# Shaping a nanobody against a phosphopantetheine-binding protein

The surface this nanobody covers is a patch of helices and loops, rich in leucine and methionine and interspersed with serines and acidic side chains. It belongs to a phosphopantetheine-binding protein from Alphaproteobacteria, and the sequence used may be one domain of that protein. All structures and binding effects described here are computed predictions, not laboratory measurements.

Target sequence: MSAVTADDVRAVLAEFLNATHGDGAYSPADLADDCDLLLSGMIDSLGMLSLVETLQQRFGEELDFEELDPEDMTVVGPLASFVVERVAG

Starting nanobody: EVQLLESGGGLVQPGGSLRLSCAASGRIPSIYITAWFRQAPGKERELVSEIAYNDRTRYADSVKGRFTISRDNSKNTLYLQMNSLKPEDTAVYYCNALTLFGGQWVLYWGQGTLVTVSS

Co-folded model of the target and the binder:
């Protein structure tokens, strides 16, 4: 039984965004499944790579994001689902 | 492998204009986002402007209305038009490109071009 949910992943994403921007402006509720973190401007090109590292640190160094389609990797819904599925296994 | 080369930097008086270029050469992979960053002495590198493959642009608040990012895909060149320059714009300007190469995200950086805004 998995202890990690998509909302847990969204919480980490919000934490990451708040640390990056330094003002606490983001909540998990602001991160809709269809939100593209990179194309929306919430993160820049440098931040995308840091985000992958953060997710590995929080949810497992074994997460292999090469298995996720690159265009899905920037989108909250598919990204969260990917993390949940890999951690549950 | 892609190589990025910035040009167009120099010394300019306050209120002046410069146009920076970033030419991509070599085996150019799919570019997802390309951007200008700058780093002033003693400061961290900061985003100036970026343009995504779908032409969505983003600007730092400090440059909005003064700087314009554009690109010419036929020349594989990214541009930054900088108008109404201020002393606080003094920095080394870097271009980068976030690319999808062999199914992996790879970030390429140029070597930088110095912009000095001084009387």
């Amino acid at each position: 039984m998995s202890a990690v949910t998509a909302d847990d992943v969204r919480a980490v994403l919000a934490e990451f965004l708040n640390a990056t921007h330094g003002d606490g402006a983001y909540s998990p509720a602001d991160l809709a499944d269809d939100c593209d973190l990179l194309l929306s401007g919430m993160i820049d090109s440098l931040g995308m790579l840091s985000l992958v590292e953060t997710l590995q640190q929080r949810f497992g160094e074994e997460l292999d994001f090469e298995e996720l389609d690159p265009e899905d990797m920037t989108v909250v819904g598919p990204l969260a689902s990917f993390v949940v599925e890999r951690v549950a296994g | 492998e892609v190589q990025l080369l910035e040009s167009g930097g120099g010394l300019v008086q306050p209120g002046g204009s410069l146009r920076l270029s970033c030419a991509a050469s070599g085996r150019i992979p799919s570019i997802y986002i390309t951007a200008w960053f700058r780093q002033a002495p003693g400061k961290e590198r900061e985003l100036v402007s970026e343009i995504a493959y779908n032409d969505r642009t983003r600007y730092a608040d400090s440059v909005k209305g003064r700087f314009t990012i554009s690109r010419d895909n036929s020349k594989n060149t990214l541009y930054l038009q900088m108008n109404s320059l201020k002393p606080e714009d003094t920095a080394v300007y870097y271009c980068n490109a976030l690319t999808l190469f062999g199914g992996q995200w790879v970030l390429y950086w140029g070597q930088g071009t110095l912009v000095t805004v001084s009387s």

Numbering runs sequentially along each chain and follows no antibody scheme. Residues are the binder's unless marked as the target's. Each trial makes one or more swaps in the parent, the best design up to that point.

## 1. I33L/R56K

What do two conservative swaps, I33L in CDR1 and R56K in CDR2, do?

The variant ranks worse. In the parent, I33 rests against target L38, and R56 hydrogen-bonds to the backbone of target L39. The variant cannot be placed reliably on the target, so its contacts offer no explanation.

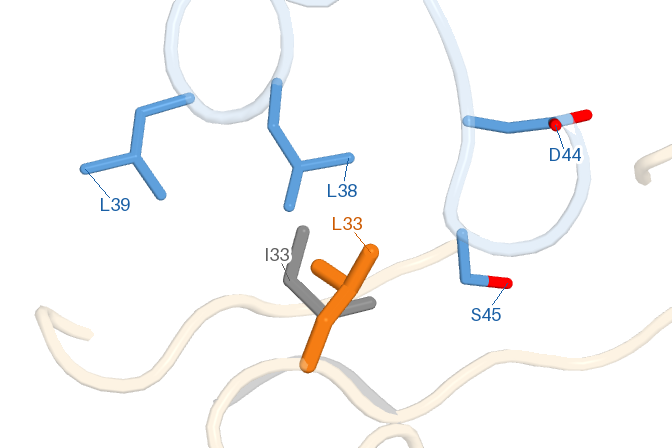
I33L near target L38, L39, D44 and S45, with the variant overlaid on the parent's pose, the old side chain gray, the new one orange and target residues blue. In every panel, a dashed line is a polar contact in that particular model; a bond that most other predictions lack is treated as absent in the text.

## 2. Y53V/L98N/Q104N

How does the design fare with Y53V in CDR2 and L98N/Q104N in CDR3?

Predicted affinity decreases. The parent's Y53 touches target L39, L98 touches target S45, and Q104 hydrogen-bonds to target E66. Smaller or more polar replacements may weaken these contacts, but the variant's placement is too uncertain to tell.

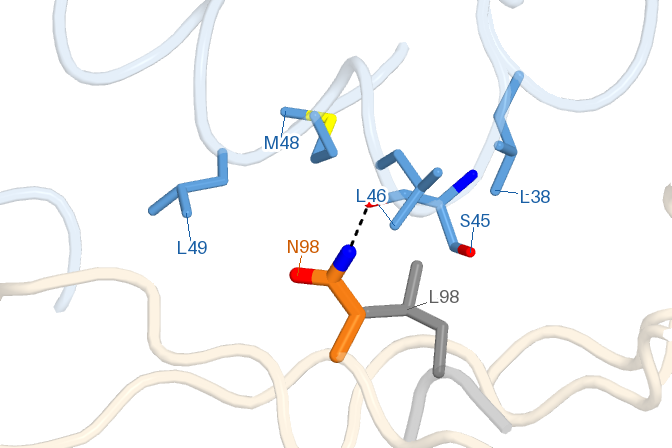
L98N beside target S45, L46, M48 and L49.

## 3. R56G/Q104G/W105L

What follows when R56G/Q104G/W105L shrinks side chains in CDR2 and CDR3?

The variant is predicted to bind better and becomes the parent. The glycines give up hydrogen bonds to target L39 and E66, and the binder shifts. Where W105 lay against target P70 and M73, L105 meets a hydrophobic cluster of target M48, L49, V52 and M73, a natural setting for leucine.

Y32 now reaches target P70 and M73, while N96 loses its hydrogen bond to target S45. With so much moving, no single swap can take the credit.

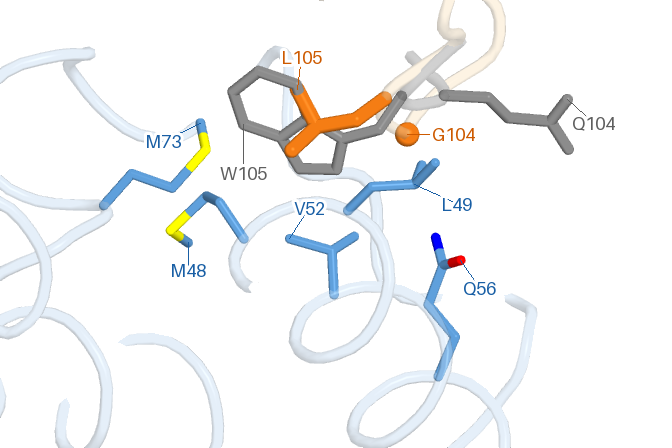
W105L and Q104G near target M48, L49, V52, Q56 and M73, with the old binder overlaid on the new pose.

## 4. L105V

What happens when L105V shortens this CDR3 side chain again?

Predicted affinity increases, and the swap is kept. V105 holds on to target L49 and V52 but lets go of target M48 and M73. Meanwhile I33 gains target M48, E50 gains target D44, and N96 recovers its bond to target S45. The compact valine may let the rest of the binder settle more snugly.

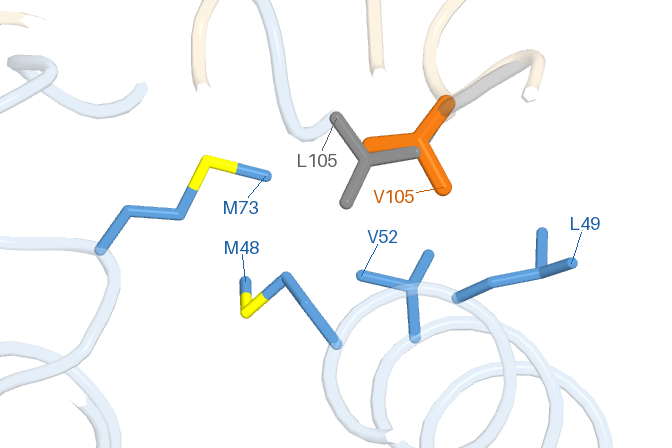
L105V among target M48, L49, V52 and M73.

## 5. L100V

What does the same shortening do elsewhere in CDR3, as L100V?

Predicted affinity is essentially unchanged, so the parent stays. The side chain trades target M73 for target F65 and E66. F37 and E50 gain packing while Y32 and R58 lose hydrogen bonds to the target backbone, and these changes may cancel.

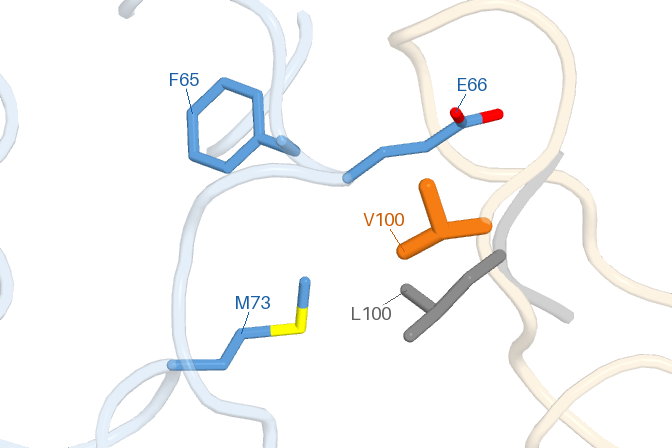
L100V with target F65, E66 and M73.

## 6. Y32Q/Y53I/G104A

How does Y32Q/Y53I/G104A, one swap in each CDR, compare with the parent?

It ranks worse. Q32 still meets target P70 and M73, but lacks tyrosine's contacts with target M48 and T74 and its backbone bond to target P70. I53 keeps the partners of Y53, and A104 makes no lasting contact. Neighboring G103 loses its backbone bond to target F65. Any of the swaps could contribute.

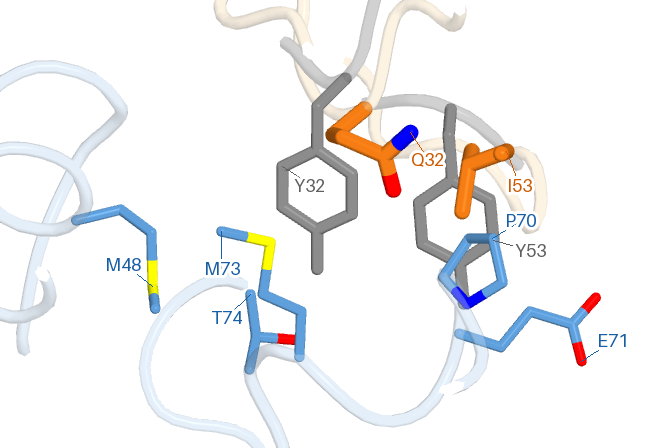
Y32Q and Y53I near target M48, P70, E71, M73 and T74.

## 7. L100V/G104R

What if L100V is paired with G104R, also in CDR3?

The predicted effect is positive, and both swaps carry forward. V100 again moves from target M73 to target F65 and E66, and V105 now touches target F65 too. Because L100V alone is neutral, G104R appears to make the difference, at least in this pairing.

G104 only grazed the target and R104 has no stable partner, so direct contacts do not explain the gain. Longer-range attraction to the acidic target is one possibility.

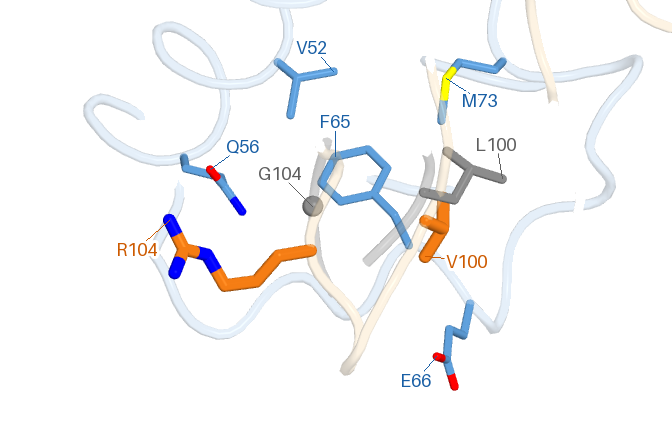
L100V and G104R with target V52, Q56, F65, E66 and M73.

## 8. P29F/I31T/Y53R

What comes of P29F/I31T in CDR1 together with Y53R in CDR2?

Predicted affinity is lower. Positions 29 and 31 have no lasting contact before or after. R53 keeps target P70 but loses the tyrosine's packing against target E71, and the CDR3 backbone loses its bonds to target E66. Y53R is a plausible cause, though this trial does not isolate it.

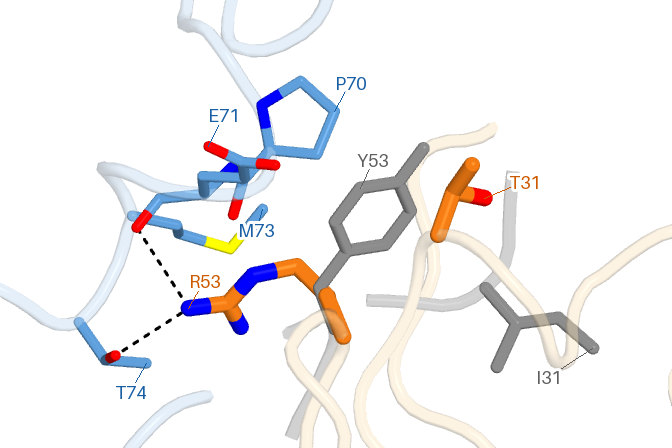
Y53R and I31T with target P70, E71, M73 and T74.

## 9. Y32K/G103R/L107D

How does the interface respond to the new charges of Y32K/G103R/L107D in CDR1 and CDR3?

The variant ranks far worse, and no dependable binding geometry emerges. In the parent, Y32 covers target P70 and M73, the G103 backbone bonds to target F65 and E66, and L107 lies against target L46 and L49. Burying charge against hydrophobic residues is generally costly, and replacing glycine may strain the loop, but both explanations are inferences.

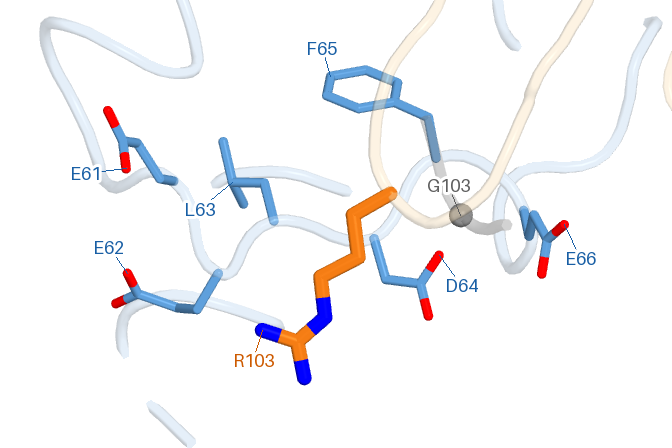
G103R beside the target stretch from E61 to E66.

## 10. R58N/F101V

What is the effect of R58N in CDR2 combined with F101V in CDR3?

Predicted affinity is higher, and this variant becomes the parent. R58 bonded to the backbone of target L38 and touched target G41. N58 bonds to the backbones of both target L38 and L39, and also rests against the latter. Position 101 only brushes target E66 either way. A short amide seems well matched to this stretch of backbone, although neither swap is tested alone.

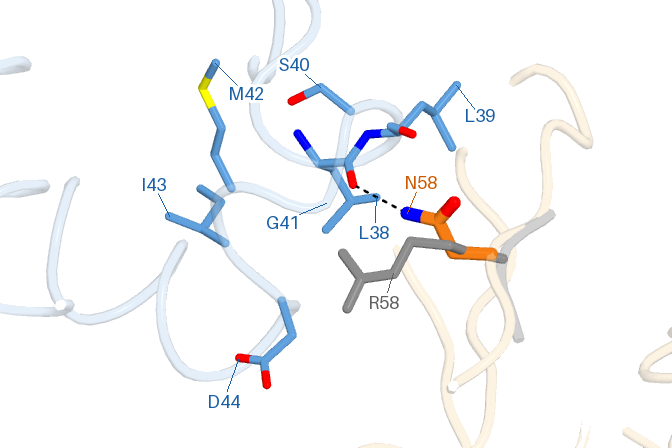
R58N along target residues L38 to D44.

## 11. A52K/Y53R

What happens when A52K/Y53R puts adjacent positive charges in CDR2?

The design is predicted to bind worse. A52 touched only target L39, whereas K52 adds a salt bridge to target D36, packing against target L38 and hydrogen bonds to target E71 and T74. However, R53 loses target E71, I33 loses target M48, and N58 no longer rests against target L39. New contacts at one position need not improve the whole interface.

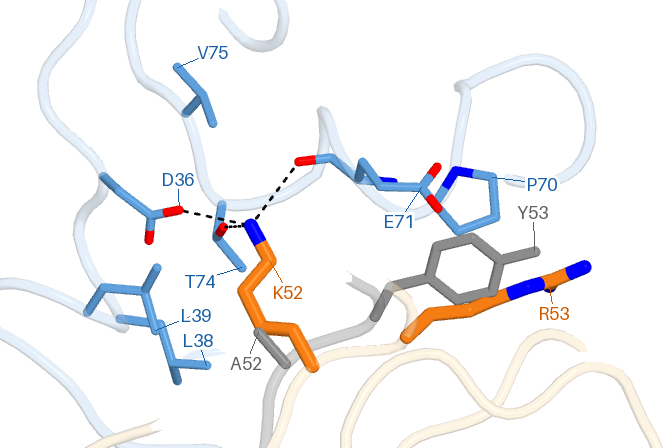
A52K and Y53R with target D36, L38, L39, P70, E71 and T74.

## 12. I33T

How does the single CDR1 swap I33T fare?

Predicted affinity decreases sharply. I33 spans target L38, S45 and M48, while the smaller, polar threonine reaches only target L38. A52 also loses target L39. Y32 gains bonds to the target backbone, but these apparently cannot replace isoleucine's hydrophobic bulk.

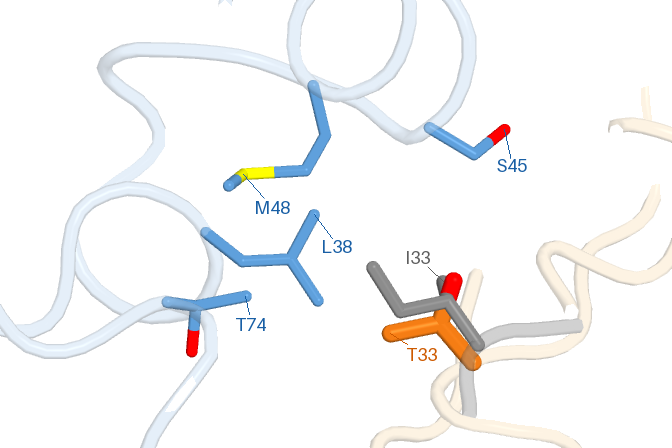
I33T with target L38, S45, M48 and T74.

## 13. E50D

Does it matter when E50D shortens a CDR2 side chain but keeps its charge?

The predicted effect is strongly negative. E50 lies against target L38 and D44 and hydrogen-bonds to the backbone of target S45. D50 retains only target L38. Aspartate is one methylene shorter, which probably leaves its carboxylate out of reach of that backbone.

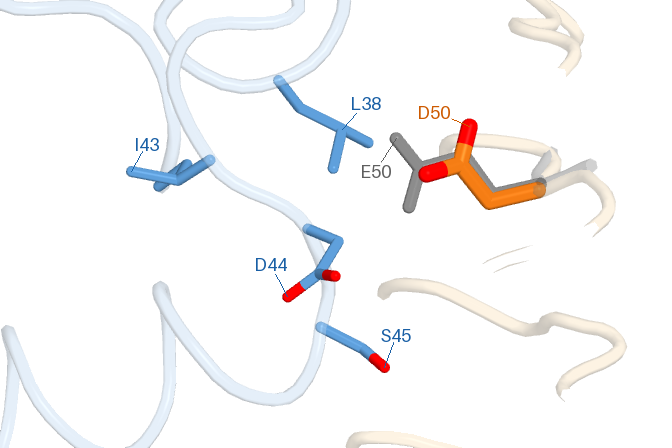
E50D beside target L38, I43, D44 and S45.

## 14. I28T/I33V/E50D

What results when I28T/I33V in CDR1 accompanies E50D?

This variant ranks far worse. Position 28 has no stable contact in either form. V33, like threonine, keeps target L38 but loses target S45 and M48, suggesting that those contacts depend on size as well as hydrophobicity. D50 again loses its hydrogen bond and could account for the outcome by itself.

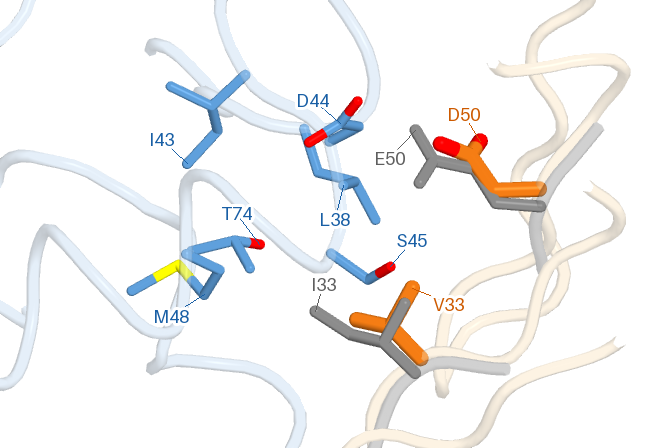
I33V and E50D with target L38, D44, S45 and M48.

## 15. Y53P/V105N

How do Y53P in CDR2 and V105N in CDR3 change the prediction?

Predicted affinity is much lower. V105 nestles among target L49, V52, F65 and M73, but N105 touches only target V52, probably because an amide suits this oily cluster poorly. CDR3 backbone bonds to target F65 and E66 also disappear. P53 still meets target P70 and E71, yet removing the aromatic ring may carry its own cost.

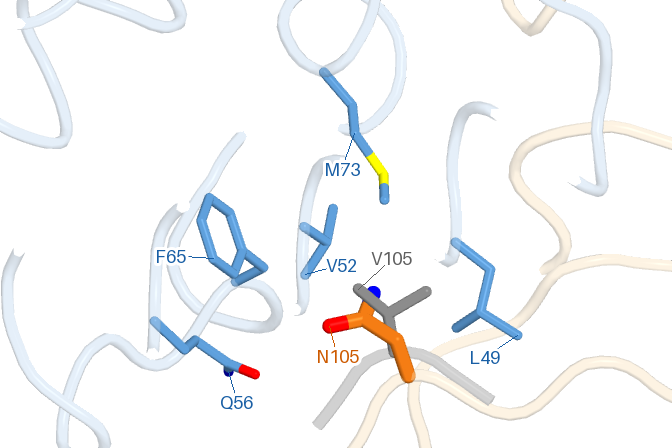
V105N among target L49, V52, F65 and M73.

## 16. A52W/G56S/G102R

What happens when A52W/G56S/G102R enlarges small residues in CDR2 and CDR3?

The variant is predicted to bind far worse, and its position on the target is unresolved. In the parent, A52 sits against target L39, G56 skims that same residue, and the G102 backbone bonds to target E66. A rigid indole may crowd the interface, or the loops may need their glycines. The contacts cannot settle the matter.

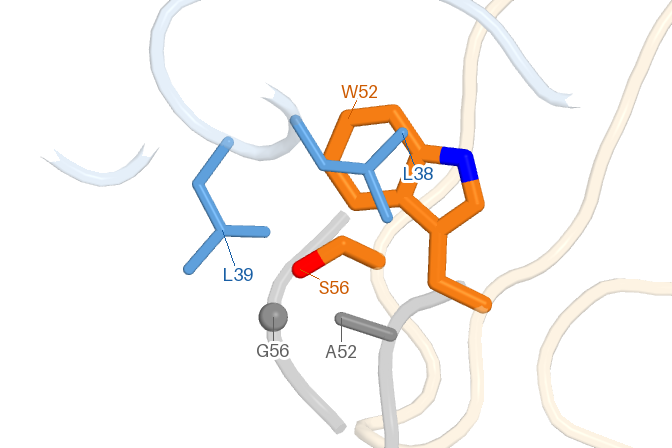
A52W and G56S near target L38 and L39.

## 17. Y53R

What does Y53R do on its own in CDR2?

Predicted affinity decreases steeply. Y53 lies across target P70 and E71, while R53 keeps only the proline, despite the glutamate's opposite charge. A52 and N58 also lose their packing against target L39. A flat aromatic ring probably fits this loop more closely. The milder setback of A52K/Y53R, made from the same parent, suggests that K52 partly compensates.

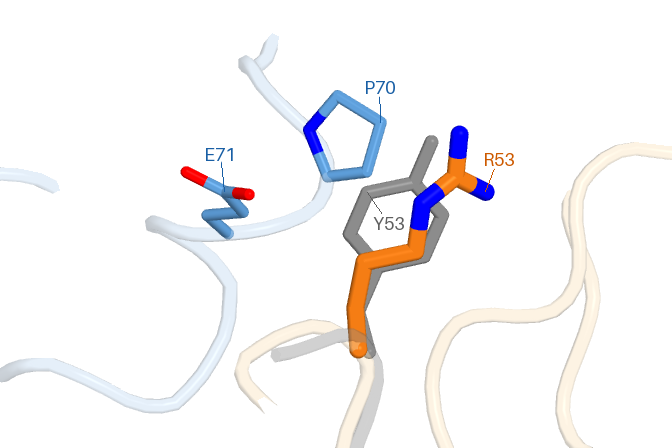
Y53R beside target P70 and E71.

## 18. S30N/E50D

How does E50D fare alongside the CDR1 swap S30N?

The pair ranks far worse. Neither serine nor asparagine at position 30 engages the target steadily. D50 once more loses target D44 and the backbone bond to target S45, consistent with a need for glutamate's length.

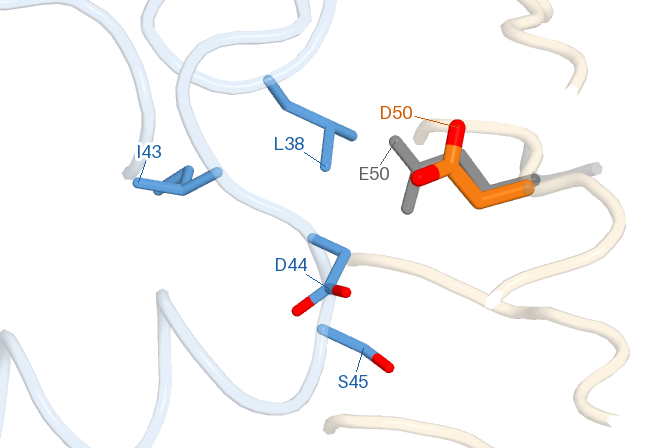
E50D with target L38, I43, D44 and S45.

## 19. Y32L/G103D

What is the result of Y32L in CDR1 with G103D in CDR3?

Predicted affinity is far lower. L32 keeps tyrosine's contacts with target P70 and M73. D103 loses glycine's backbone bond to target F65 and presses a negative charge against target D64, while F37, E50 and A52 lose packing elsewhere. Charge repulsion is a likely contributor, though a cost from Y32L cannot be excluded.

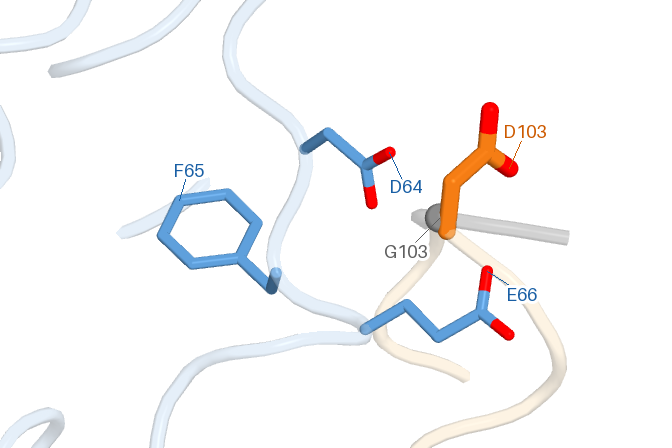
G103D near target D64, F65 and E66.

## The best design

The design from trial 10 is the best overall. It ranks far better than the starting nanobody, and its interface is predicted with confidence. Relative to the start, it carries R56G/R58N/L100V/F101V/Q104R/W105V.

Final sequence: EVQLLESGGGLVQPGGSLRLSCAASGRIPSIYITAWFRQAPGKERELVSEIAYNDGTNYADSVKGRFTISRDNSKNTLYLQMNSLKPEDTAVYYCNALTVVGGRVVLYWGQGTLVTVSS

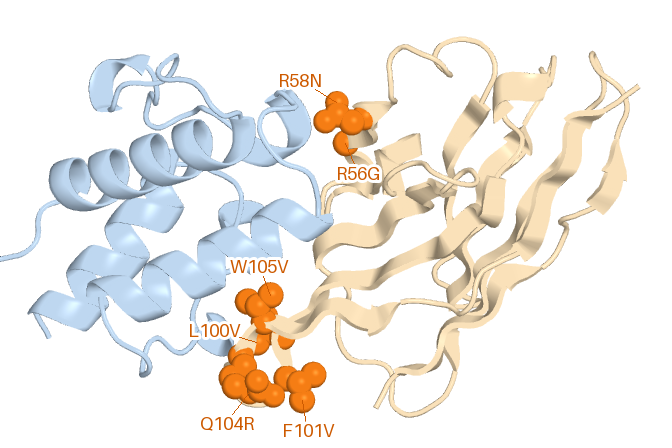
The whole final complex, with the target pale blue, the binder pale orange and side chains that differ from the start shown as orange spheres.

## What this target wants from a binder

The predictions favor aliphatic side chains of well-matched size over the target's hydrophobic helices. Single swaps support valine over leucine at position 105, facing target L49, V52, F65 and M73, and isoleucine over threonine at position 33, spanning target L38, S45 and M48. L98 and L107 extend this cover, and V100 meets target F65 and E66.

On the target loop around P70, the predictions favor tyrosine at position 53 and, less certainly, at 32. The modelled hydrogen bonds go mostly to the target's backbone, so reach appears to matter: a long glutamate at 50 for target S45, a short asparagine at 58 for target L38 and L39, and the backbone of glycine 103 for target F65. N96 and G102 add bonds to target S45 and E66 respectively, while framework residues F37 and L47 lie against target D44.

The clearest swaps to avoid are I33T, E50D and Y53R, each of which greatly lowers predicted affinity on its own. Combined swaps also argue, more tentatively, against polar or charged residues at 98, 105 and 107, tryptophan at 52, and charged replacements for G102 or G103, including an acid beside target D64.